The target was a MobA-like NTP transferase domain-containing protein from a Thermoprotei archaeon, and the sequence used may be only one domain of it. Its site combined helices and loops, with hydrophobic side chains among polar and charged ones. The binder was a nanobody of 125 residues.

Target sequence: MYSLIVLAGGFSKRLSNVFKPLVRLKNKPLIEILLSNLNELFKEIIIVVKYYEQKKAIEKTLHYKTNITYVLDDKLFEDGPLVAMYSGAKKAHYHKLFITASDYPFLSAYVVKKLLEKLSDYEAVVPIWPNGYIEPLAASYKKMPLIKYSYEALMKGERRVRAPLNYMKTYYVNVYELTYTPEIVFHNINTEKDLMLAEKIIEKFSVGSSPNHPS

Starting nanobody: QVQLQESGGGLVQAGGSLRLSCAASGGSSSLNNMGWFRQAPGKEREFVAASIKLLDLTYYADSVRGRFTISRDNAKNTVYLEMNSLKPEDTAVYYCAATRFFSLPVGEPEEYDFWGQGTQVTVSS

A model of the two together, with the target as the first chain:
């Protein structure tokens, strides 16, 4: 049994003045595409937002809601992705978590299953690129260690999601061990150029072989 | 359990046509990706075509583009492969494949959870 945590909060989560989870790709919101990829893998889906207005906007846009719990960032800590991850983990009912964001619209269920299966002897399983770049917001975690080390990092003023990884038993898995096409699966949408490339990926297999991640 | 049943295979002369069908049963109304792979003797299984329900997308291997057409009947949970201008190199066992999930790497067999037992297509010269 697994919990999905989607980080969808923060006012800085905008692309071209649009709240990024609701940015449209082929006329569907990014968060809807992500949930369509993954929702049947998980008994529980948690969407973490910073403001109630963000919850309302997502609820209004999603026509069907199945077992979605909305969580607001813990107000005790500074704004950032780490507090969102911590807040979502605290509300999860299952021991194994997959944590991601709406800007990964092409995550495949196969890759997500592999990341979850590799947790047996580890506290976190995080994809890593050959150049050393990691994907901590497309990764699997054990709930209790994540809560513990995220809390300790937050108490020290850390805001980055990678901070607890230094204290966790983490397995870094090469993206090419997960899929033959990691440039598609882990395509991350942060800019208009990324969105244009995502459109090309959907319509044709002609996207170049180089990584599309901003690193 | 989802079960996939192929039909429509057979022997045909080069230049001819065949239509393959793959019906899904066993509570499978939520199948998102459905497609076709083929395997000739002594060769690796290769991607042929796929239909993705989310976003209404279709994809073809370069070797069959323009000759083969994939189509889908969501009410019957059935996918079809219309094969025209058949060549001897199209001779293979054709397998239907499916998954409940949206996945863009349609050519990767690992992305499919369910497989049919296959139907033989033989194209004589």
């Amino acid at each position: 049994m697994y919990s999905l945590i989607v980080l969808a909060g923060g006012f800085s989560k905008r692309l071209s003045n649009v709240f990024k989870p609701l940015v449209r790709l082929k006329n569907k919101p990014l968060i809807e595409i992500l949930l369509s990829n993954l929702n049947e893998l998980f008994k529980e889906i948690i969407i973490v937002v910073k403001y109630y207005e963000q919850k309302k906007a997502i609820e209004k846009t999603l026509h069907y809601k199945t077992n979605i719990t909305y969580v607001l960032d813990d107000k005790l800590f500074e704004d950032g992705p780490l507090v969102a991850m911590y807040s979502g983990a605290k509300k999860a009912h299952y021991h194994k978590l997959f944590i991601t964001a709406s800007d990964y619209p092409f995550l495949s269920a196969y890759v997500v299953k592999k990341l979850l299966e590799k947790l047996s002897d580890y506290e976190a399983v995080v994809p890593i690129w050959p150049n050393g770049y990691i994907e901590p917001l497309a990764a699997s975690y054990k709930k209790m260690p994540l809560i513990k080390y995220s809390y300790e990092a937050l108490m020290k003023g850390e805001r980055r999601v990678r901070a607890p990884l230094n204290y966790m038993k983490t397995y870094y898995v090469n993206v090419y061990e997960l899929t033959y096409t990691p440039e598609i699966v882990f395509h991350n949408i942060n800019t208009e150029k990324d969105l244009m490339l995502a459109e090309k990926i959907i319509e044709k297999f002609s996207v170049g072989s180089s990584p599309n991640h901003p690193s | 359990q989802v079960q996939l049943q192929e039909s429509g295979g057979g022997l045909v002369q080069a230049g001819g046509s065949l239509r393959l069908s793959c019906a899904a049963s066993g509570g499978s109304s939520s199948l998102n990706n459905m497609g076709w792979f083929r395997q000739a003797p002594g060769k690796e299984r290769e991607f042929v075509a796929a239909s993705i329900k989310l976003l209404d997308l279709t994809y073809y291997a370069d070797s069959v583009r323009g000759r083969f057409t994939i189509s889908r009947d969501n009410a019957k949970n059935t996918v079809y492969l219309e094969m025209n201008s058949l060549k001897p190199e199209d001779t293979a066992v054709y397998y239907c494949a499916a998954t409940r999930f949206f996945s863009l790497p349609v050519g990767e067999p690992e992305e499919y959870d369910f497989w049919g037992q296959g139907t033989q297509v033989t194209v004589s010269s």

All structures and binding effects described here were computed, and none was measured. Numbering is sequential along each chain and follows no antibody scheme. Each trial made substitutions in the parent, the best nanobody up to that point.

Trial 1 changed L to F at position 54 and T to I at 58 in CDR2, and F to H at 101 and F to M at 102 in CDR3. Predicted binding was improved, and this became the parent. F54 kept the leucine's contacts with target K28 and S36 and added E32 and I33, suggesting that a broad ring covered this surface better. I58 only grazed the target. H101 kept target A109 but exchanged E40 and L41 for N37, while M102 traded packing on target I33 and N37 for a hydrogen bond between its backbone and that of S36. The nanobody shifted and lost the salt bridge from its D113 to target K113.

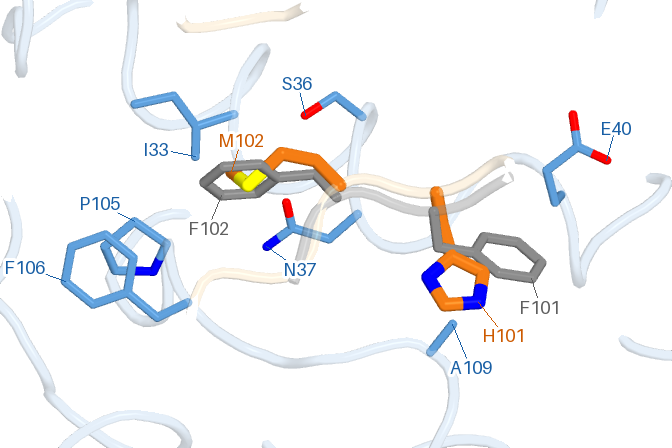
F to H at 101 and F to M at 102 near target S36, N37 and A109, with old side chains gray, new ones orange and target residues blue. Dashes in these pictures mark polar contacts in a single prediction; the text follows the consensus of the predictions, so the two can differ.

Trial 2, M to Y at position 102 with E to T at 108, was predicted to be deleterious. Y102 lay against target I33 and N37, as the original phenylalanine had, and the backbone bond to S36 disappeared. Threonine, shorter than glutamate, lost the hydrogen bonds to target T179 and T181 and the contact with Y180. Either loss could have been responsible.

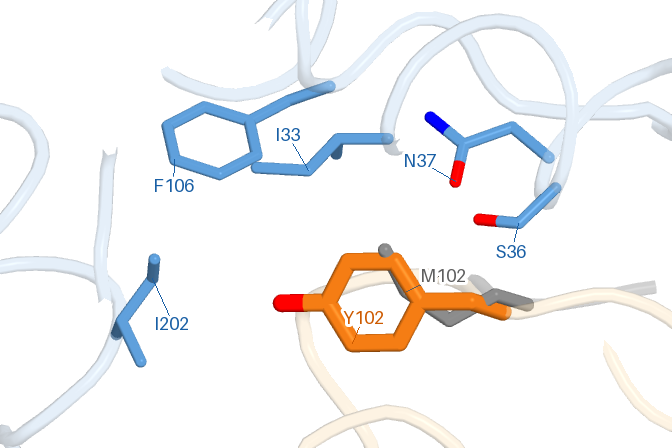
M to Y at 102, with target I33, S36 and N37.

Trial 3 combined S to T at position 30, S to R at 51, L to F at 55 and Y to F at 59. Predicted binding was greatly reduced, and no reliable complex emerged. In the parent, S30 and S51 had no steady contacts, L55 brushed target K26 and K28, and Y59 rested on target F205 and S206. These contacts did not identify a cause.

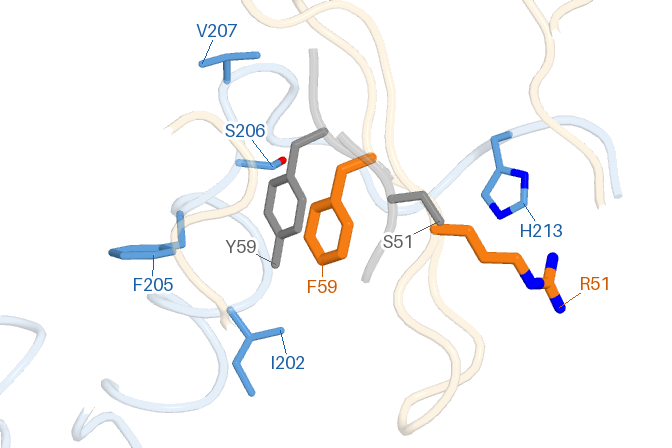
Y to F at 59 and S to R at 51, with target I202, F205 and S206.

In trial 4, L to I at position 55 and H to F at 101 gave a poorer predicted binder. I55 lost the leucine's faint contacts. F101 reached target L38, E40 and L41 as well as N37 and A109, so wider contact did not ensure a better design. Histidine may have better suited this partly polar patch, although position 55 could also have mattered.

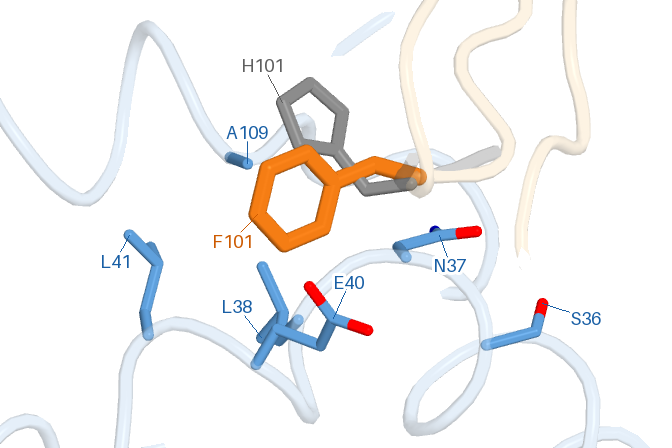
H to F at 101, with target N37, E40, L41 and A109.

Trial 5, Y to I at position 59 and M to L at 102, was expected to reduce affinity. Both substitutions put branched aliphatic side chains at contact positions, one facing target F205 and S206, the other target S36. The variant's placement was too uncertain to show what they did there.

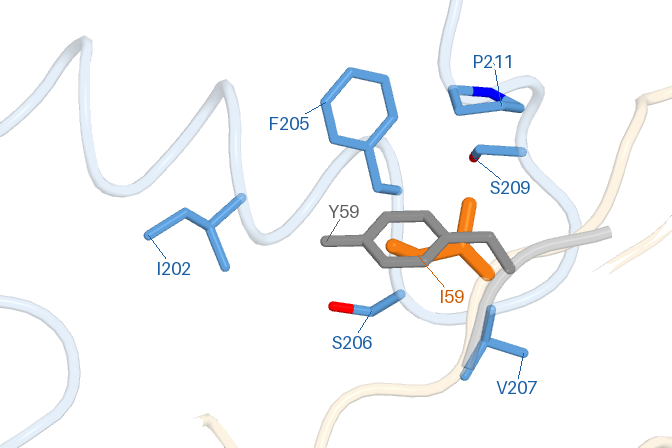
Y to I at 59, with target F205 and S206.

Trial 6 changed L to N at position 55 and D to S at 56, and was predicted to be strongly deleterious. No dependable binding mode was found. The parent's L55 touched the target only lightly and its D56 had no steady partner, so direct contacts did not explain so large an effect.

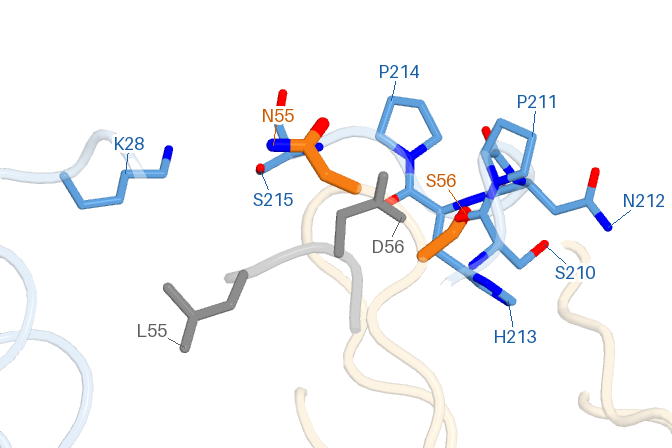
L to N at 55 and D to S at 56, overlaid on the parent's pose, with target K28 and P211.

Trial 7 changed L to F at position 55 and P to I at 105. The pair was predicted to be beneficial and was carried forward. Marginal contacts became firm ones: F55 settled against target K26, K28 and I33, and I105 against target I184 and V185. Lysine's hydrocarbon stem can support a ring, and isoleucine matches an aliphatic patch, so better nonpolar packing was a plausible cause. The nanobody also shifted, losing the hydrogen bond from its E108 to target T181. F55 had appeared in trial 3 too, where the result probably reflected the accompanying substitutions.

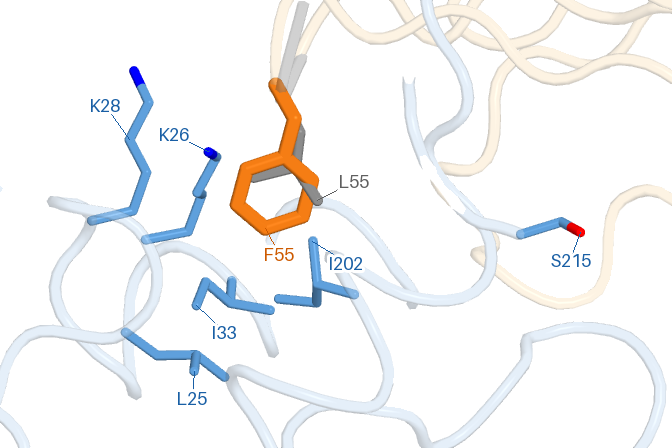
L to F at 55, with target K26, K28 and I33.

Trial 8, F to V at position 54 and L to V at 104, produced a much poorer predicted binder. V54 lost target E32 and I33 and scarcely reached K28 and S36. V104 kept target F106 but lost I202. Valine was probably too short at one or both positions.

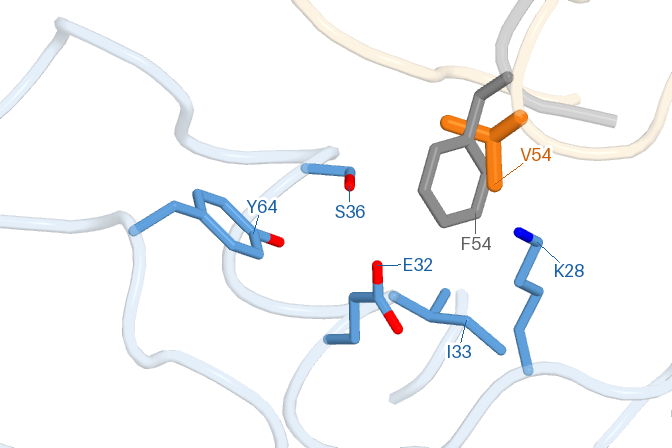
F to V at 54, with target K28, E32, I33 and S36.

With F to Y at position 54 and M to S at 102, trial 9 reduced predicted binding. Y54 retained the ring's contacts and added a hydrogen bond to target E32. S102 preserved the backbone bond to target S36 but lost the packing on N37. The new bond may not have repaid the cost of removing water from its partners, or the loss of methionine may have outweighed it.

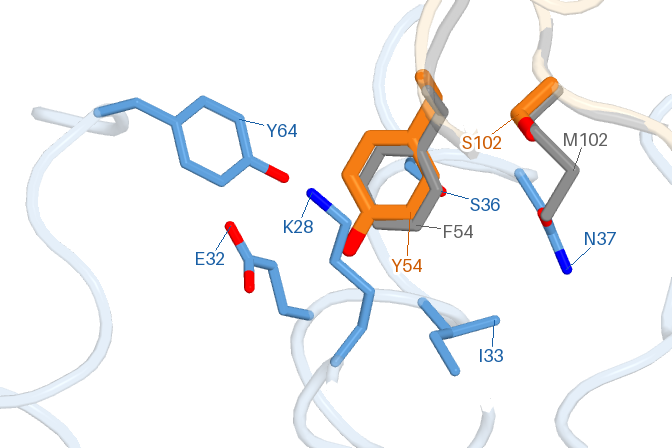
F to Y at 54 and M to S at 102, with target E32, S36 and N37.

Trial 10 changed F to L at position 54 and E to Y at 110, and was expected to lower affinity. L54 no longer reached target E32, and binder H101 lost target L41. The new tyrosine lay against the target's own Y110, as the glutamate had. Reduced coverage at 54 seemed the likelier cause.

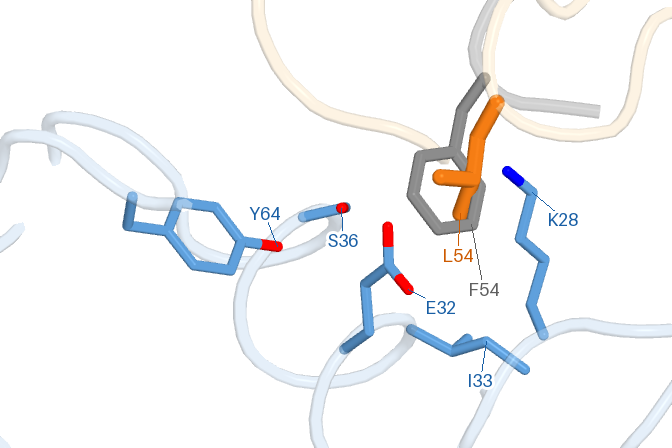
F to L at 54, with target K28, E32, I33 and S36.

In trial 11, F to S at position 54 and E to A at 111 sharply reduced predicted binding. The complex could not be modelled with confidence. Serine offered little to replace the ring over target K28, E32, I33 and S36, and alanine's side chain could not supply the glutamate's hydrogen bond to target S108, so both may have contributed.

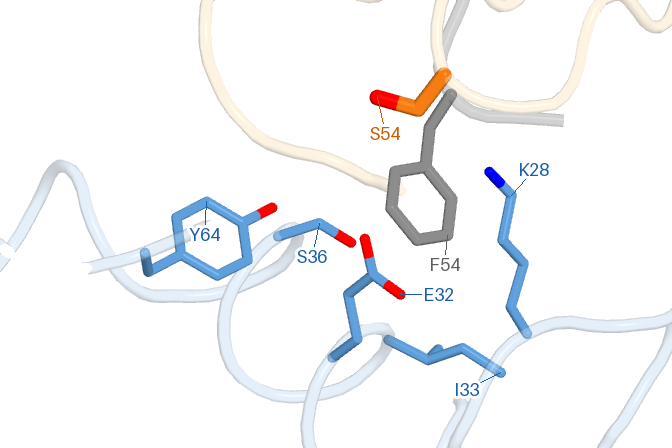
F to S at 54, overlaid on the parent's pose, with target K28, E32, I33 and S36.

Trial 12, F to D at position 55 and Y to H at 59, was predicted to be highly deleterious and left the binding mode unresolved. F55 had lain on target K26, K28 and I33, while Y59 had touched target F205 and S206 and hydrogen-bonded to the backbone of I202. An aspartate might seem to suit the lysines, but this patch perhaps needed nonpolar cover more than an opposite charge.

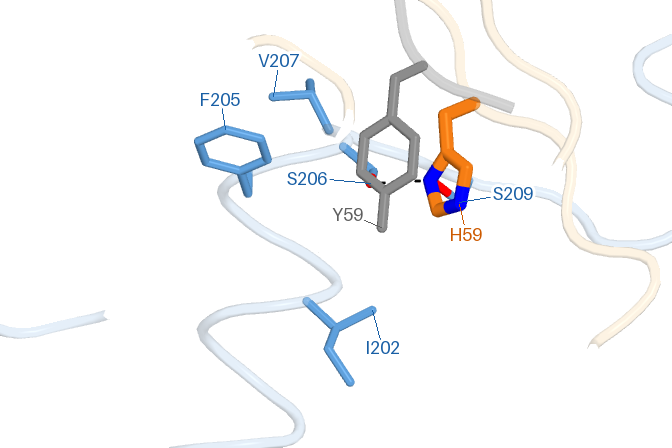
Y to H at 59, with target I202, F205 and S206.

Trial 13 changed Y to G at position 59 and E to W at 110. It was expected to enhance affinity greatly and became the parent. W110 spanned target Y110 and Y180, where glutamate had touched only the former. G59 gave up the bond to target I202 and most of the tyrosine's packing. As the nanobody shifted, however, its I52 and L57 closed on target F205, and its I58 formed a backbone hydrogen bond with target S206. Removing a bulky side chain may have let CDR2 settle closer, although this could not be separated from the tryptophan's effect.

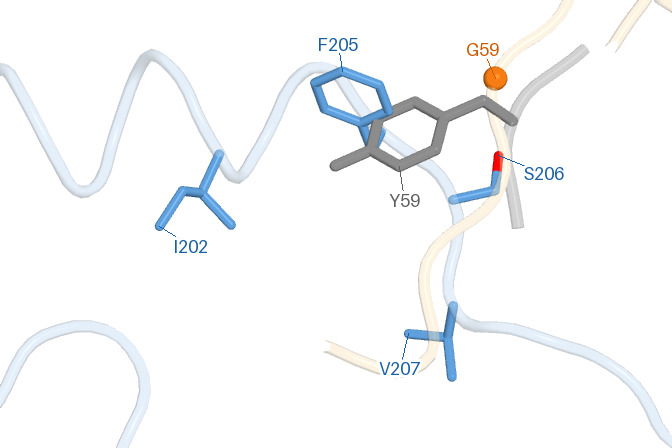
Y to G at 59, with target I202, F205 and S206.

Trial 14 combined F to S at position 54, D to G at 56, I to T at 58 and W to E at 110, giving a far poorer predicted binder. No trustworthy structure resulted. The rings facing target I33 and the target tyrosines were both gone. Binder D56 and I58 had bonded through their backbones to target G208 and S206, and their replacements may have loosened that arrangement.

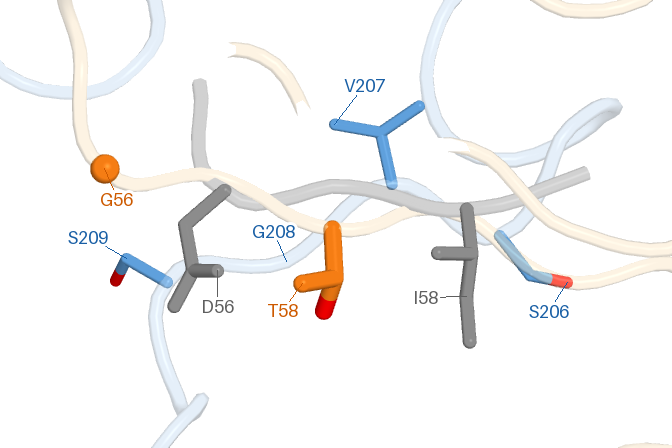
I to T at 58 and D to G at 56, with target S206, V207 and G208.

Trial 15 changed R to V at position 100 and L to K at 104. Predicted binding was greatly reduced, and the variant could not be placed reliably. R100 had rested on target E40, and L104 on target F106 and F205. Removing a positive charge beside a glutamate and introducing one against aromatic rings were both plausible penalties.

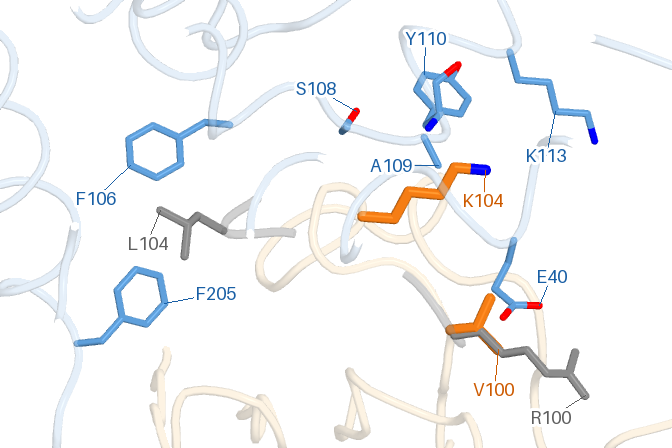
L to K at 104 and R to V at 100, overlaid on the parent's pose, with target E40, F106 and F205.

The best design came from trial 13 and retained the substitutions of trials 1 and 7. It was a far better predicted binder than the starting nanobody, with a confidently modelled interface.

Final nanobody: QVQLQESGGGLVQAGGSLRLSCAASGGSSSLNNMGWFRQAPGKEREFVAASIKFFDLIGYADSVRGRFTISRDNAKNTVYLEMNSLKPEDTAVYYCAATRHMSLIVGEPWEYDFWGQGTQVTVSS

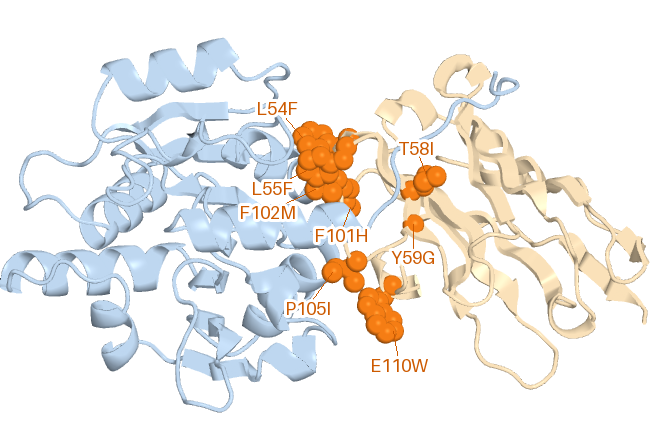
The final complex, with the target pale blue, the binder pale orange and side chains that differ from the start as orange spheres.

Because no substitution was tested alone, the preferences at individual positions remained inferences. In CDR2, the predictions favored phenylalanines at 54 and 55 over target K28 and I33, glycine at 59 with aliphatic residues at 52 and 57 against target F205, and backbone bonds from 56 and 58 to target G208 and S206. In CDR3, they favored hydrophobic L104 on target F106 and F205, I105 on target I184 and V185, and tryptophan at 110 across target Y110 and Y180. The more polar parts of the site were met by binder R100 at target E40, H101 at target N37, M102 at target S36 and E111 at target S108, while binder E108 lay on target Y180. The predictions disfavored designs with smaller residues or tyrosine at 54, polar or acidic residues at 55, valine or lysine at 104, or shortened side chains at 100, 108 and 111.